# Fitting a nanobody to a repair endonuclease

A tryptophan sits on a strand of the very short patch repair endonuclease from Eubacteriales, at a site flanked by helices bearing hydrophobic and acidic side chains. What should a nanobody offer such a surface?

Target: MRYRKNYKKLPGTPDIAITKYRIAIFCDSEFFHGYNWEIKKQKLGHNREYWIKKIERNMARDRENNFKLIAMDWIPMHFWGQEIQKHTGECVQAVEDLIFELQMSQFDVMISGTRDYIEDIKL

Starting nanobody: QVQLQESGGGLVQAGGSLRLSCAAAGRTSFIVGMGWFRQAPGKEREFVGTMLWRGSLTYYADSVKGRFIISRDNAKNTVYLQMNSLKPEDTAVYYCAAATTFTIGLPYADYWGQGTQVTVSS

In silico complex, binder last:
Amino acid sequence: MRYRKNYKKLPGTPDIAITKYRIAIFCDSEFFHGYNWEIKKQKLGHNREYWIKKIERNMARDRENNFKLIAMDWIPMHFWGQEIQKHTGECVQAVEDLIFELQMSQFDVMISGTRDYIEDIKL
Amino acid sequence: QVQLQESGGGLVQAGGSLRLSCAAAGRTSFIVGMGWFRQAPGKEREFVGTMLWRGSLTYYADSVKGRFIISRDNAKNTVYLQMNSLKPEDTAVYYCAAATTFTIGLPYADYWGQGTQVTVSS
């Protein structure tokens, strides 16, 4: 399976791009991408105004990049850092499941990927 | 730019069944995933399940696996949540959500419905 790391040719520079199936994978930090933002926004301390503006800008940019990817027939997948660390196998399984779904809908195109690309998603 | 309208909530006895509907309108061509969340009083909103919008791939929270089924009617731009074998702990406001991404676990959602109350009596 061919994939690209930090693929700058796509909106948002996905951490992994699986070009055969047009899957763009992002590993998002909870702090910078607004995990549980309504609660965390209330608890911000020092430099509160700066961090609110920065995080909300990141969240808007994430959405805009997803729109651009979808318009290019790419599927954005976002995983939180905590998900990857605590549920690595489930994250890999989700990517494998999506590849299988796309293979069935794209005239039975066989997955040419290897175990190695799946383990790179873990990283 | 996407509007979500839930329906089908209500009061049901434990062991019963209920089907929720969520109709999507507006700029739906950018939806990649749709799903359901729920929020009980005094608790944080929790993931229930999600579905790939242009496929059949689904994921469920452990607490609902085997009891809840997500399905879709593309002609109506509608997603459903079939809830079977309901328990009092399923009592919550259920929210439909739509996202420009697809994942499991702690999914992203960009658009939310208003919520529909489900109450399961013992």
């Amino acid at each position: 399976m061919r994939y690209r790391k930090n693929y700058k040719k796509l909106p948002g520079t996905p951490d992994i791009a699986i070009t055969k199936y047009r899957i763009a994978i992002f590993c998002d930090s909870e702090f910078f991408h607004g995990y549980n933002w309504e609660i965390k926004k209330q608890k911000l301390g020092h430099n509160r105004e700066y961090w609110i503006k920065k995080i909300e800008r990141n969240m808007a940019r994430d959405r805009e990049n997803n729109f651009k990817l979808i318009a290019m027939d790419w599927i954005p997948m976002h995983f939180w850092g905590q998900e990857i660390q605590k549920h690595t196998g489930e994250c890999v399984q989700a990517v494998e499941d999506l590849i299988f779904e796309l293979q069935m809908s794209q005239f039975d195109v066989m997955i040419s990927g290897t175990r190695d690309y799946i383990e790179d998603i873990k990283l | 730019q996407v509007q979500l309208q839930e329906s089908g909530g209500g009061l049901v006895q434990a062991g019963g069944s209920l089907r929720l509907s969520c109709a999507a309108a507006g700029r739906t061509s950018f939806i990649v995933g749709m799903g359901w969340f729920r929020q009980a009083p005094g608790k944080e909103r929790e993931f229930v399940g999600t579905m790939l919008w242009r496929g059949s791939l689904t994921y469920y929270a452990d607490s609902v696996k085997g009891r809840f089924i997500i399905s879709r009617d593309n002609a109506k731009n509608t997603v459903y949540l079939q809830m079977n074998s309901l328990k009092p702990e399923d009592t919550a406001v259920y929210y439909c959500a739509a996202a420009t991404t697809f994942t499991i676990g702690l999914p992203y959602a960009d658009y939310w419905g208003q919520g529909t109350q489900v109450t399961v009596s013992s």

All structures and outcomes here are computed, so experiments might tell a different story. Numbering is sequential along each chain. Substitutions are always in the binder, and each candidate modifies the incumbent, the best design so far.

## T100Y, T101F, F102V, L106N

Problem: What happens when two CDR3 threonines turn aromatic, alongside F102V and L106N?

Solution: The modelled interface deteriorates. The threonines' hydrogen bonds to target Asn66 and the backbone of Pro76 and His78 disappear, and Asn106 keeps target Trp80 but loses Glu83. Val102 adds a backbone bond, apparently too little compensation.

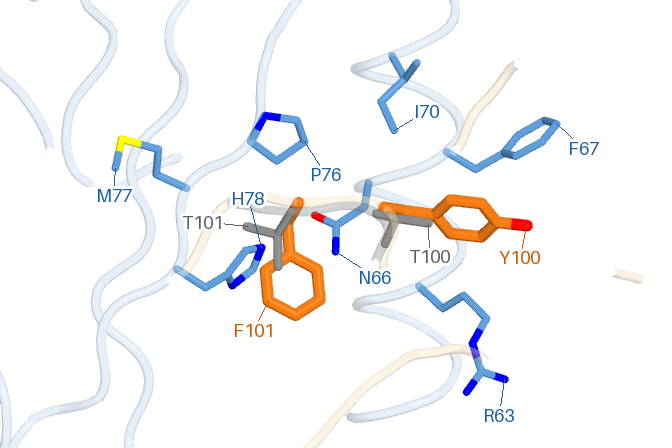
T100Y and T101F, old side chains gray and new orange, with target Asn66, Phe67 and His78 in blue. These views use one predicted model apiece and draw its polar contacts as dashes; the discussion ignores those that don't recur across predictions.

## F30I, S56T, L57P, T103S

Problem: How do these substitutions across all three loops fare?

Solution: Together they are predicted to be harmless, and the incumbent stays. Ile30 loses target Ile70 and Pro57 loses target Leu98, while Ser103 gains a hydrogen bond to target Glu83. Gains and losses may cancel.

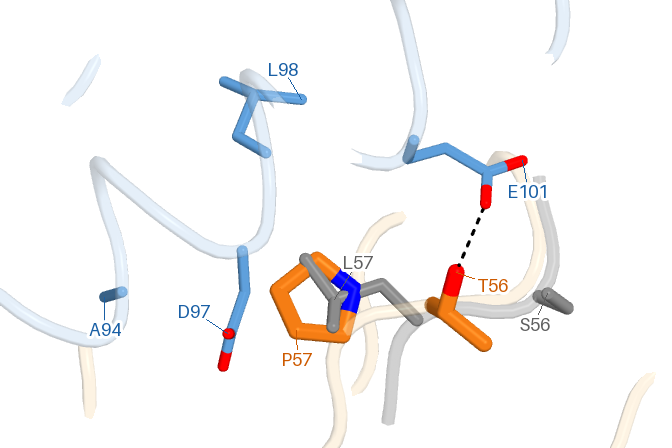
L57P and S56T near target Asp97, Leu98 and Glu101.

## V32I, G33Q, T100D, Y108A

Problem: What if CDR1 grows while CDR3 gains a charge and sheds a ring?

Solution: This candidate comes out behind in the prediction. Ile32 and Asp100 preserve their predecessors' contacts, and Gln33 finds no steady partner. Ala108 gives up tyrosine's hydrogen bond to target Asp28 and its packing against His78 and Trp80, the likeliest cost.

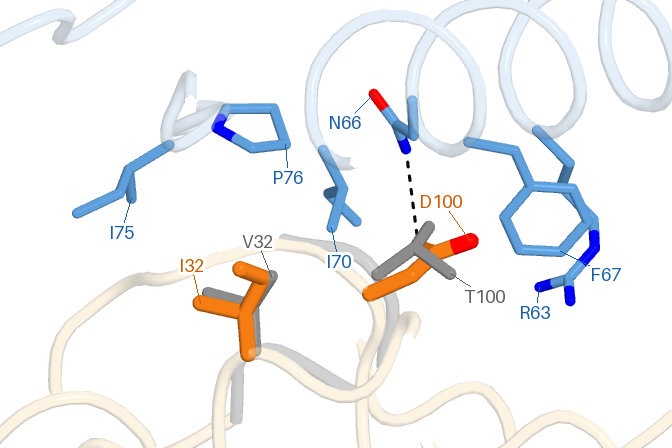
T100D and V32I beside target Asn66, Phe67 and Ile70.

## V32M, T101I, F102M, Y108F

Problem: Suppose CDR3 drops two hydroxyls and methionine enters at 32 and 102?

Solution: A much weaker binder is expected, with no reliable placement on the target. The hydroxyls of Thr101 and Tyr108 bond to the target's strand backbone and Asp28 in the incumbent, so their removal plausibly contributes.

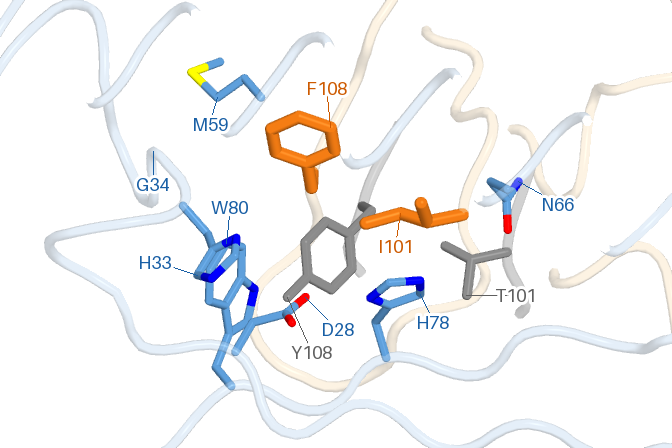
Y108F and T101I with target Asp28, His78 and Trp80.

## F30Y, Y59R, T100A, F102L

Problem: What follows from replacing contact residues in every loop?

Solution: The set is predicted to be very harmful, leaving the binding mode uncertain. Ala100 cannot reproduce threonine's bond to target Asn66, and Y59R removes a ring resting on target Ala94, but no single cause is isolated.

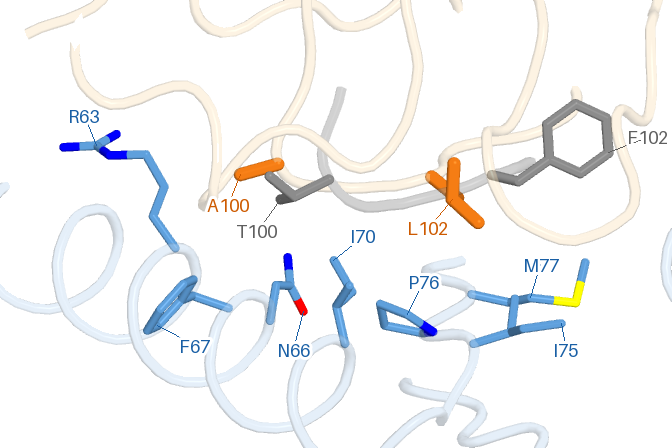
F102L and T100A near target Asn66, Pro76 and Met77.

## F30Y, T103Q, I104N

Problem: How does the site take two amides in CDR3 and a tyrosine in CDR1?

Solution: They are expected to reduce affinity sharply, and no dependable complex emerges. The incumbent's Ile104 lies against target Glu90 and Ala94, packing that polar asparagine may supply poorly.

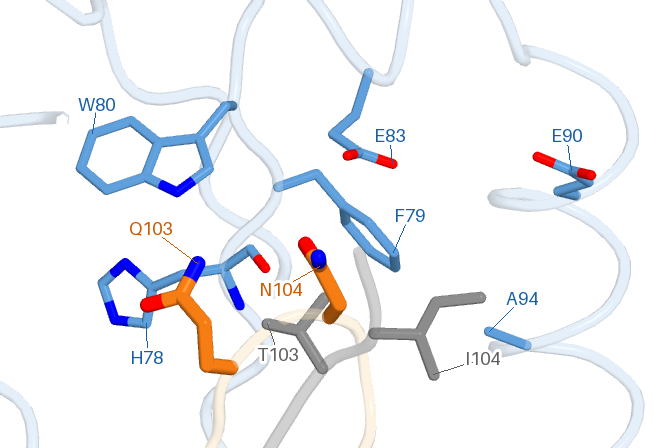
I104N and T103Q among target His78, Glu90 and Ala94.

## L57R

Problem: What does arginine alone do at position 57 of CDR2?

Solution: It falls far behind in the prediction, without a trustworthy docking. Leu57 touches target Asp97 and Leu98. Despite that nearby acid, a long, charged side chain may be hard to accommodate here.

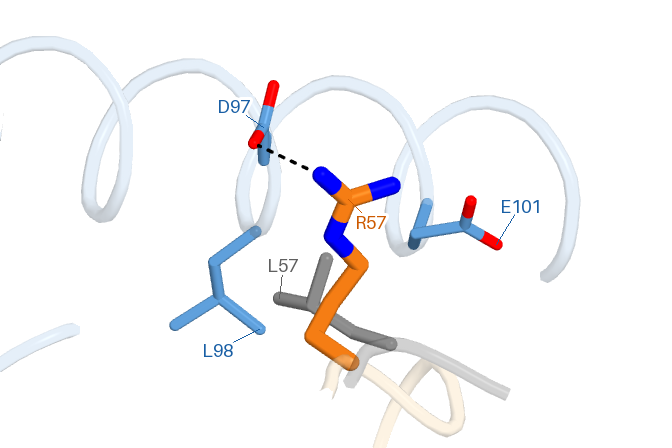
L57R beside target Asp97, Leu98 and Glu101.

## F30I, G55V, P107S, D110Q

Problem: What if a CDR2 glycine gains a side chain, with F30I in CDR1 and P107S and D110Q in CDR3?

Solution: The modelled interface improves, and all four substitutions enter the incumbent. Where glycine only grazes target Glu101, Val55 nestles against Leu98, Glu101 and Leu102. Ser107 hydrogen-bonds to target Trp80, whereas proline has no lasting contact. These gains probably outweigh losses such as position 30's contact with target Ile70.

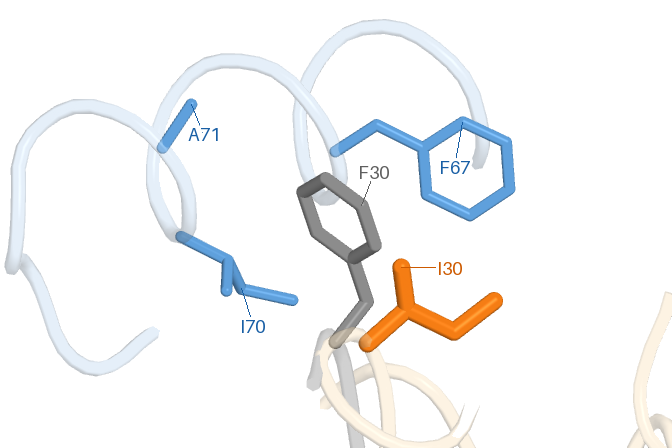
F30I next to target Phe67, Ile70 and Ala71.

## V32Y, R54I, V55N, Y108W

Problem: How do bulky rings at 32 and 108 combine with a rewritten CDR2 tip?

Solution: Predicted binding weakens greatly, and the geometry is unresolved. R54I removes a salt bridge to target Asp73, V55N makes the contact with target Leu98 polar, and either ring might crowd its neighbors.

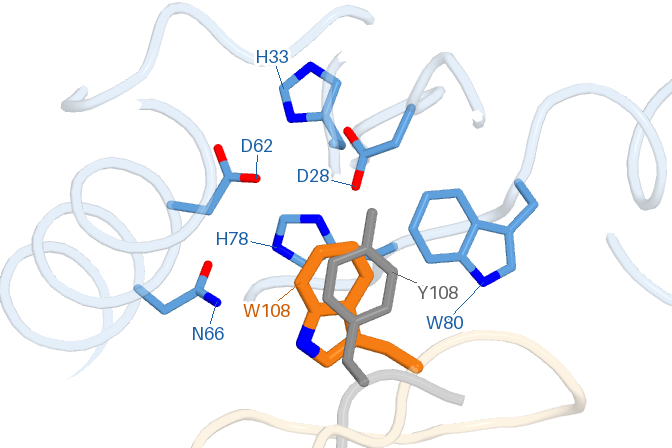
Y108W with target Asp28, His78 and Trp80.

## F102Q

Problem: Does glutamine in place of this CDR3 phenylalanine matter?

Solution: It is predicted to be severely harmful, with no convincing bound arrangement. The incumbent's Phe102 pairs backbone to backbone with target Pro76 and His78 and leans on Met77. Glutamine has the same backbone, suggesting that the hydrophobic ring supports this pairing.

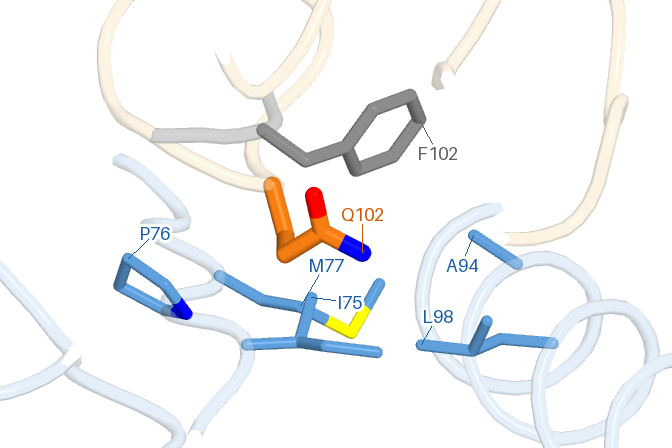
F102Q, overlaid on the incumbent's pose, near target Pro76, Met77 and Ala94.

## L57P, S107D, Q110D

Problem: What comes of a proline in CDR2 and two aspartates in CDR3?

Solution: This candidate is expected to be a stronger binder and becomes the incumbent. The restored Asp110 forms a salt bridge with target Arg63, which glutamine merely touches. Asp107 retains the bond to target Trp80, and Pro57 meets target Glu101 as well as Asp97. Charge pairing and a stiffer loop may both help.

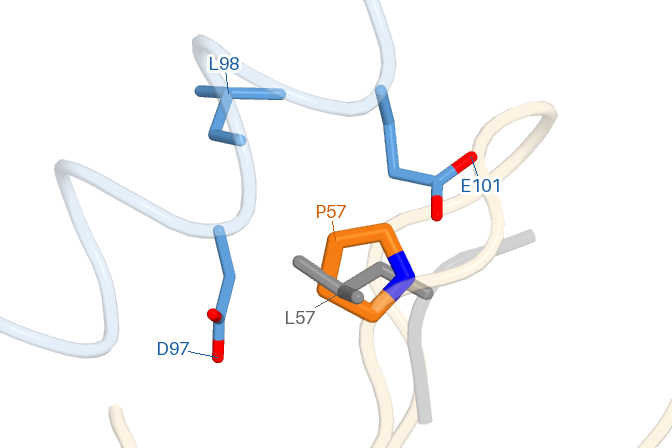
L57P against target Asp97, Leu98 and Glu101.

## T100D, F102S, D107L, Y108R

Problem: Suppose charge and hydrophobic bulk are redistributed along CDR3?

Solution: The candidate lands far behind in the prediction and cannot be placed with confidence. Leu107 lacks a side-chain acceptor for target Trp80, and the rings facing target Met77 and His78 are gone. Given F102Q, a polar residue at 102 might alone suffice.

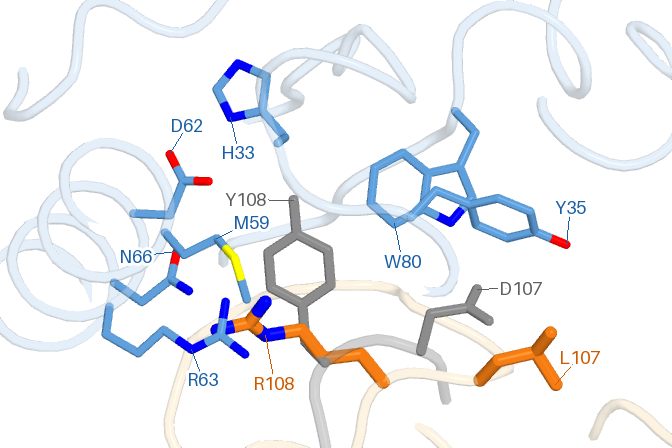
Y108R and D107L, overlaid on the incumbent's pose, near target Tyr35, Arg63 and Trp80.

## T103S

Problem: What is one methyl group in CDR3 worth?

Solution: Removing it is expected to enhance affinity, so Ser103 joins the incumbent. Threonine rests on target His78, while serine scarcely reaches it. Elsewhere Thr100 regains its hydrogen bond to target Asn66. The loop may settle more comfortably, but the local contacts do not explain the gain.

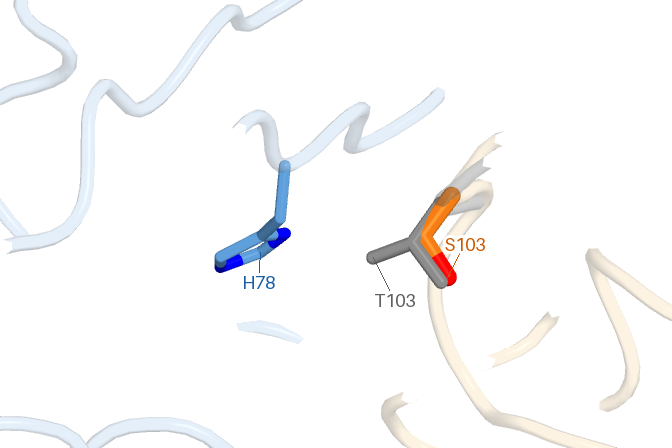
T103S beside target His78.

## T100I

Problem: How does isoleucine compare with threonine, also branched, at this CDR3 position?

Solution: The modelled interface deteriorates badly. Ile100 touches target Asn66, Phe67 and Ile70 but cannot hydrogen-bond to Asn66. The nanobody shifts, and its Val32 leaves target Ile70 and Pro76. Threonine's small, polar side chain seems to help seat the loops.

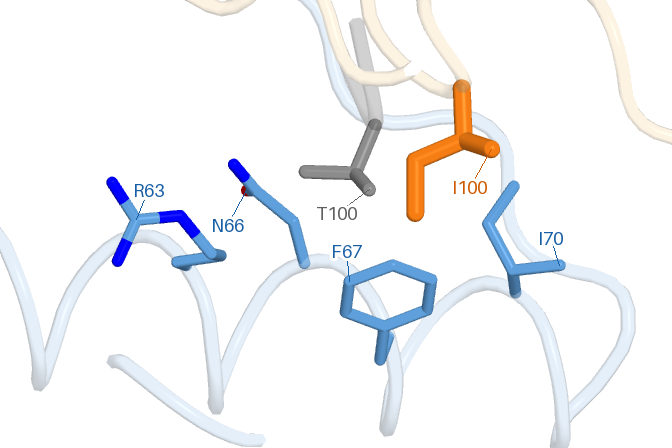
T100I among target Arg63, Asn66, Phe67 and Ile70.

## T100S, T101A, Y108E

Problem: What if both CDR3 threonines shrink and Tyr108 becomes an acid?

Solution: A far weaker binder is predicted, with no credible pose. Ala101 lacks the hydroxyl that engages target Pro76 and His78, and Glu108 would bring negative charge near target Asp28, probably causing repulsion.

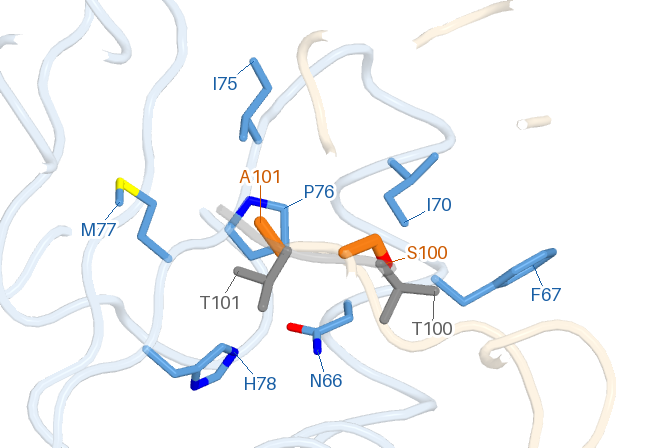
T101A and T100S near target Asn66, Pro76 and His78.

## Y108F

Problem: What happens when this CDR3 tyrosine loses only its hydroxyl?

Solution: The substitution is predicted to be harmful. Phe108 still lies against target His78 and Trp80, but the hydrogen bond to Asp28 vanishes, implying that this bond adds something beyond the ring's packing.

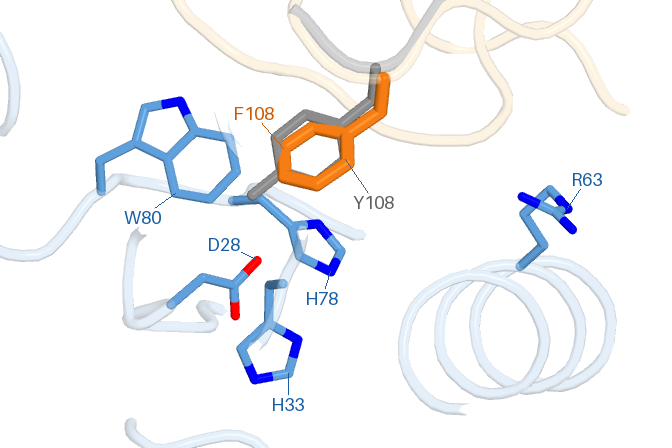
Y108F with target Asp28, His78 and Trp80.

## What the target wants

The best design is the incumbent established by T103S. Carrying F30I, G55V, L57P, T103S and P107D, it comes out far ahead of the start in the prediction, with a moderately confident interface.

Final nanobody: QVQLQESGGGLVQAGGSLRLSCAAAGRTSIIVGMGWFRQAPGKEREFVGTMLWRVSPTYYADSVKGRFIISRDNAKNTVYLQMNSLKPEDTAVYYCAAATTFSIGLDYADYWGQGTQVTVSS

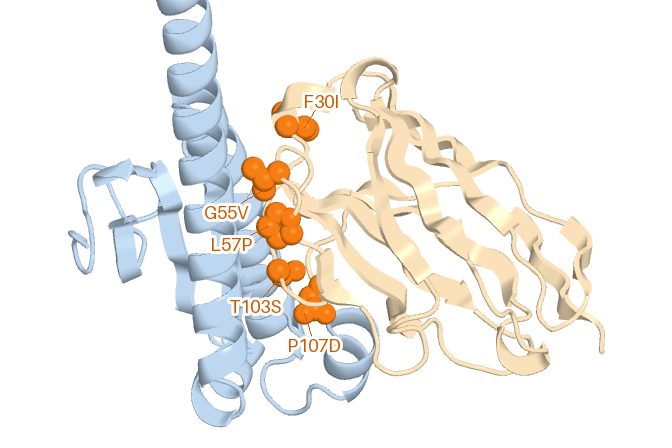
The final complex, target pale blue and binder pale orange, with side chains that differ from the start as orange spheres.

The predictions favor a CDR3 that pairs with the target's Pro76 to His78 strand through Thr101 and a hydrophobic Phe102, with Ile104 packed against target Phe79. They also favor well-placed polar groups: Thr100 for target Asn66, Asp107 for target Trp80, Tyr108 for target Asp28 and Asp110 for target Arg63. Serine is preferred to threonine at 103.

Against the target's helices, the favored side chains are compact and nonpolar: Ile30 and Val32 by target Phe67 and Ile70, and Val55 and Pro57 along target Asp97 to Glu101, where the binder's Tyr59 adds a hydrogen bond.

The clearest things to avoid, each predicted to hurt on its own, are arginine at 57, isoleucine at 100, glutamine at 102 and phenylalanine at 108.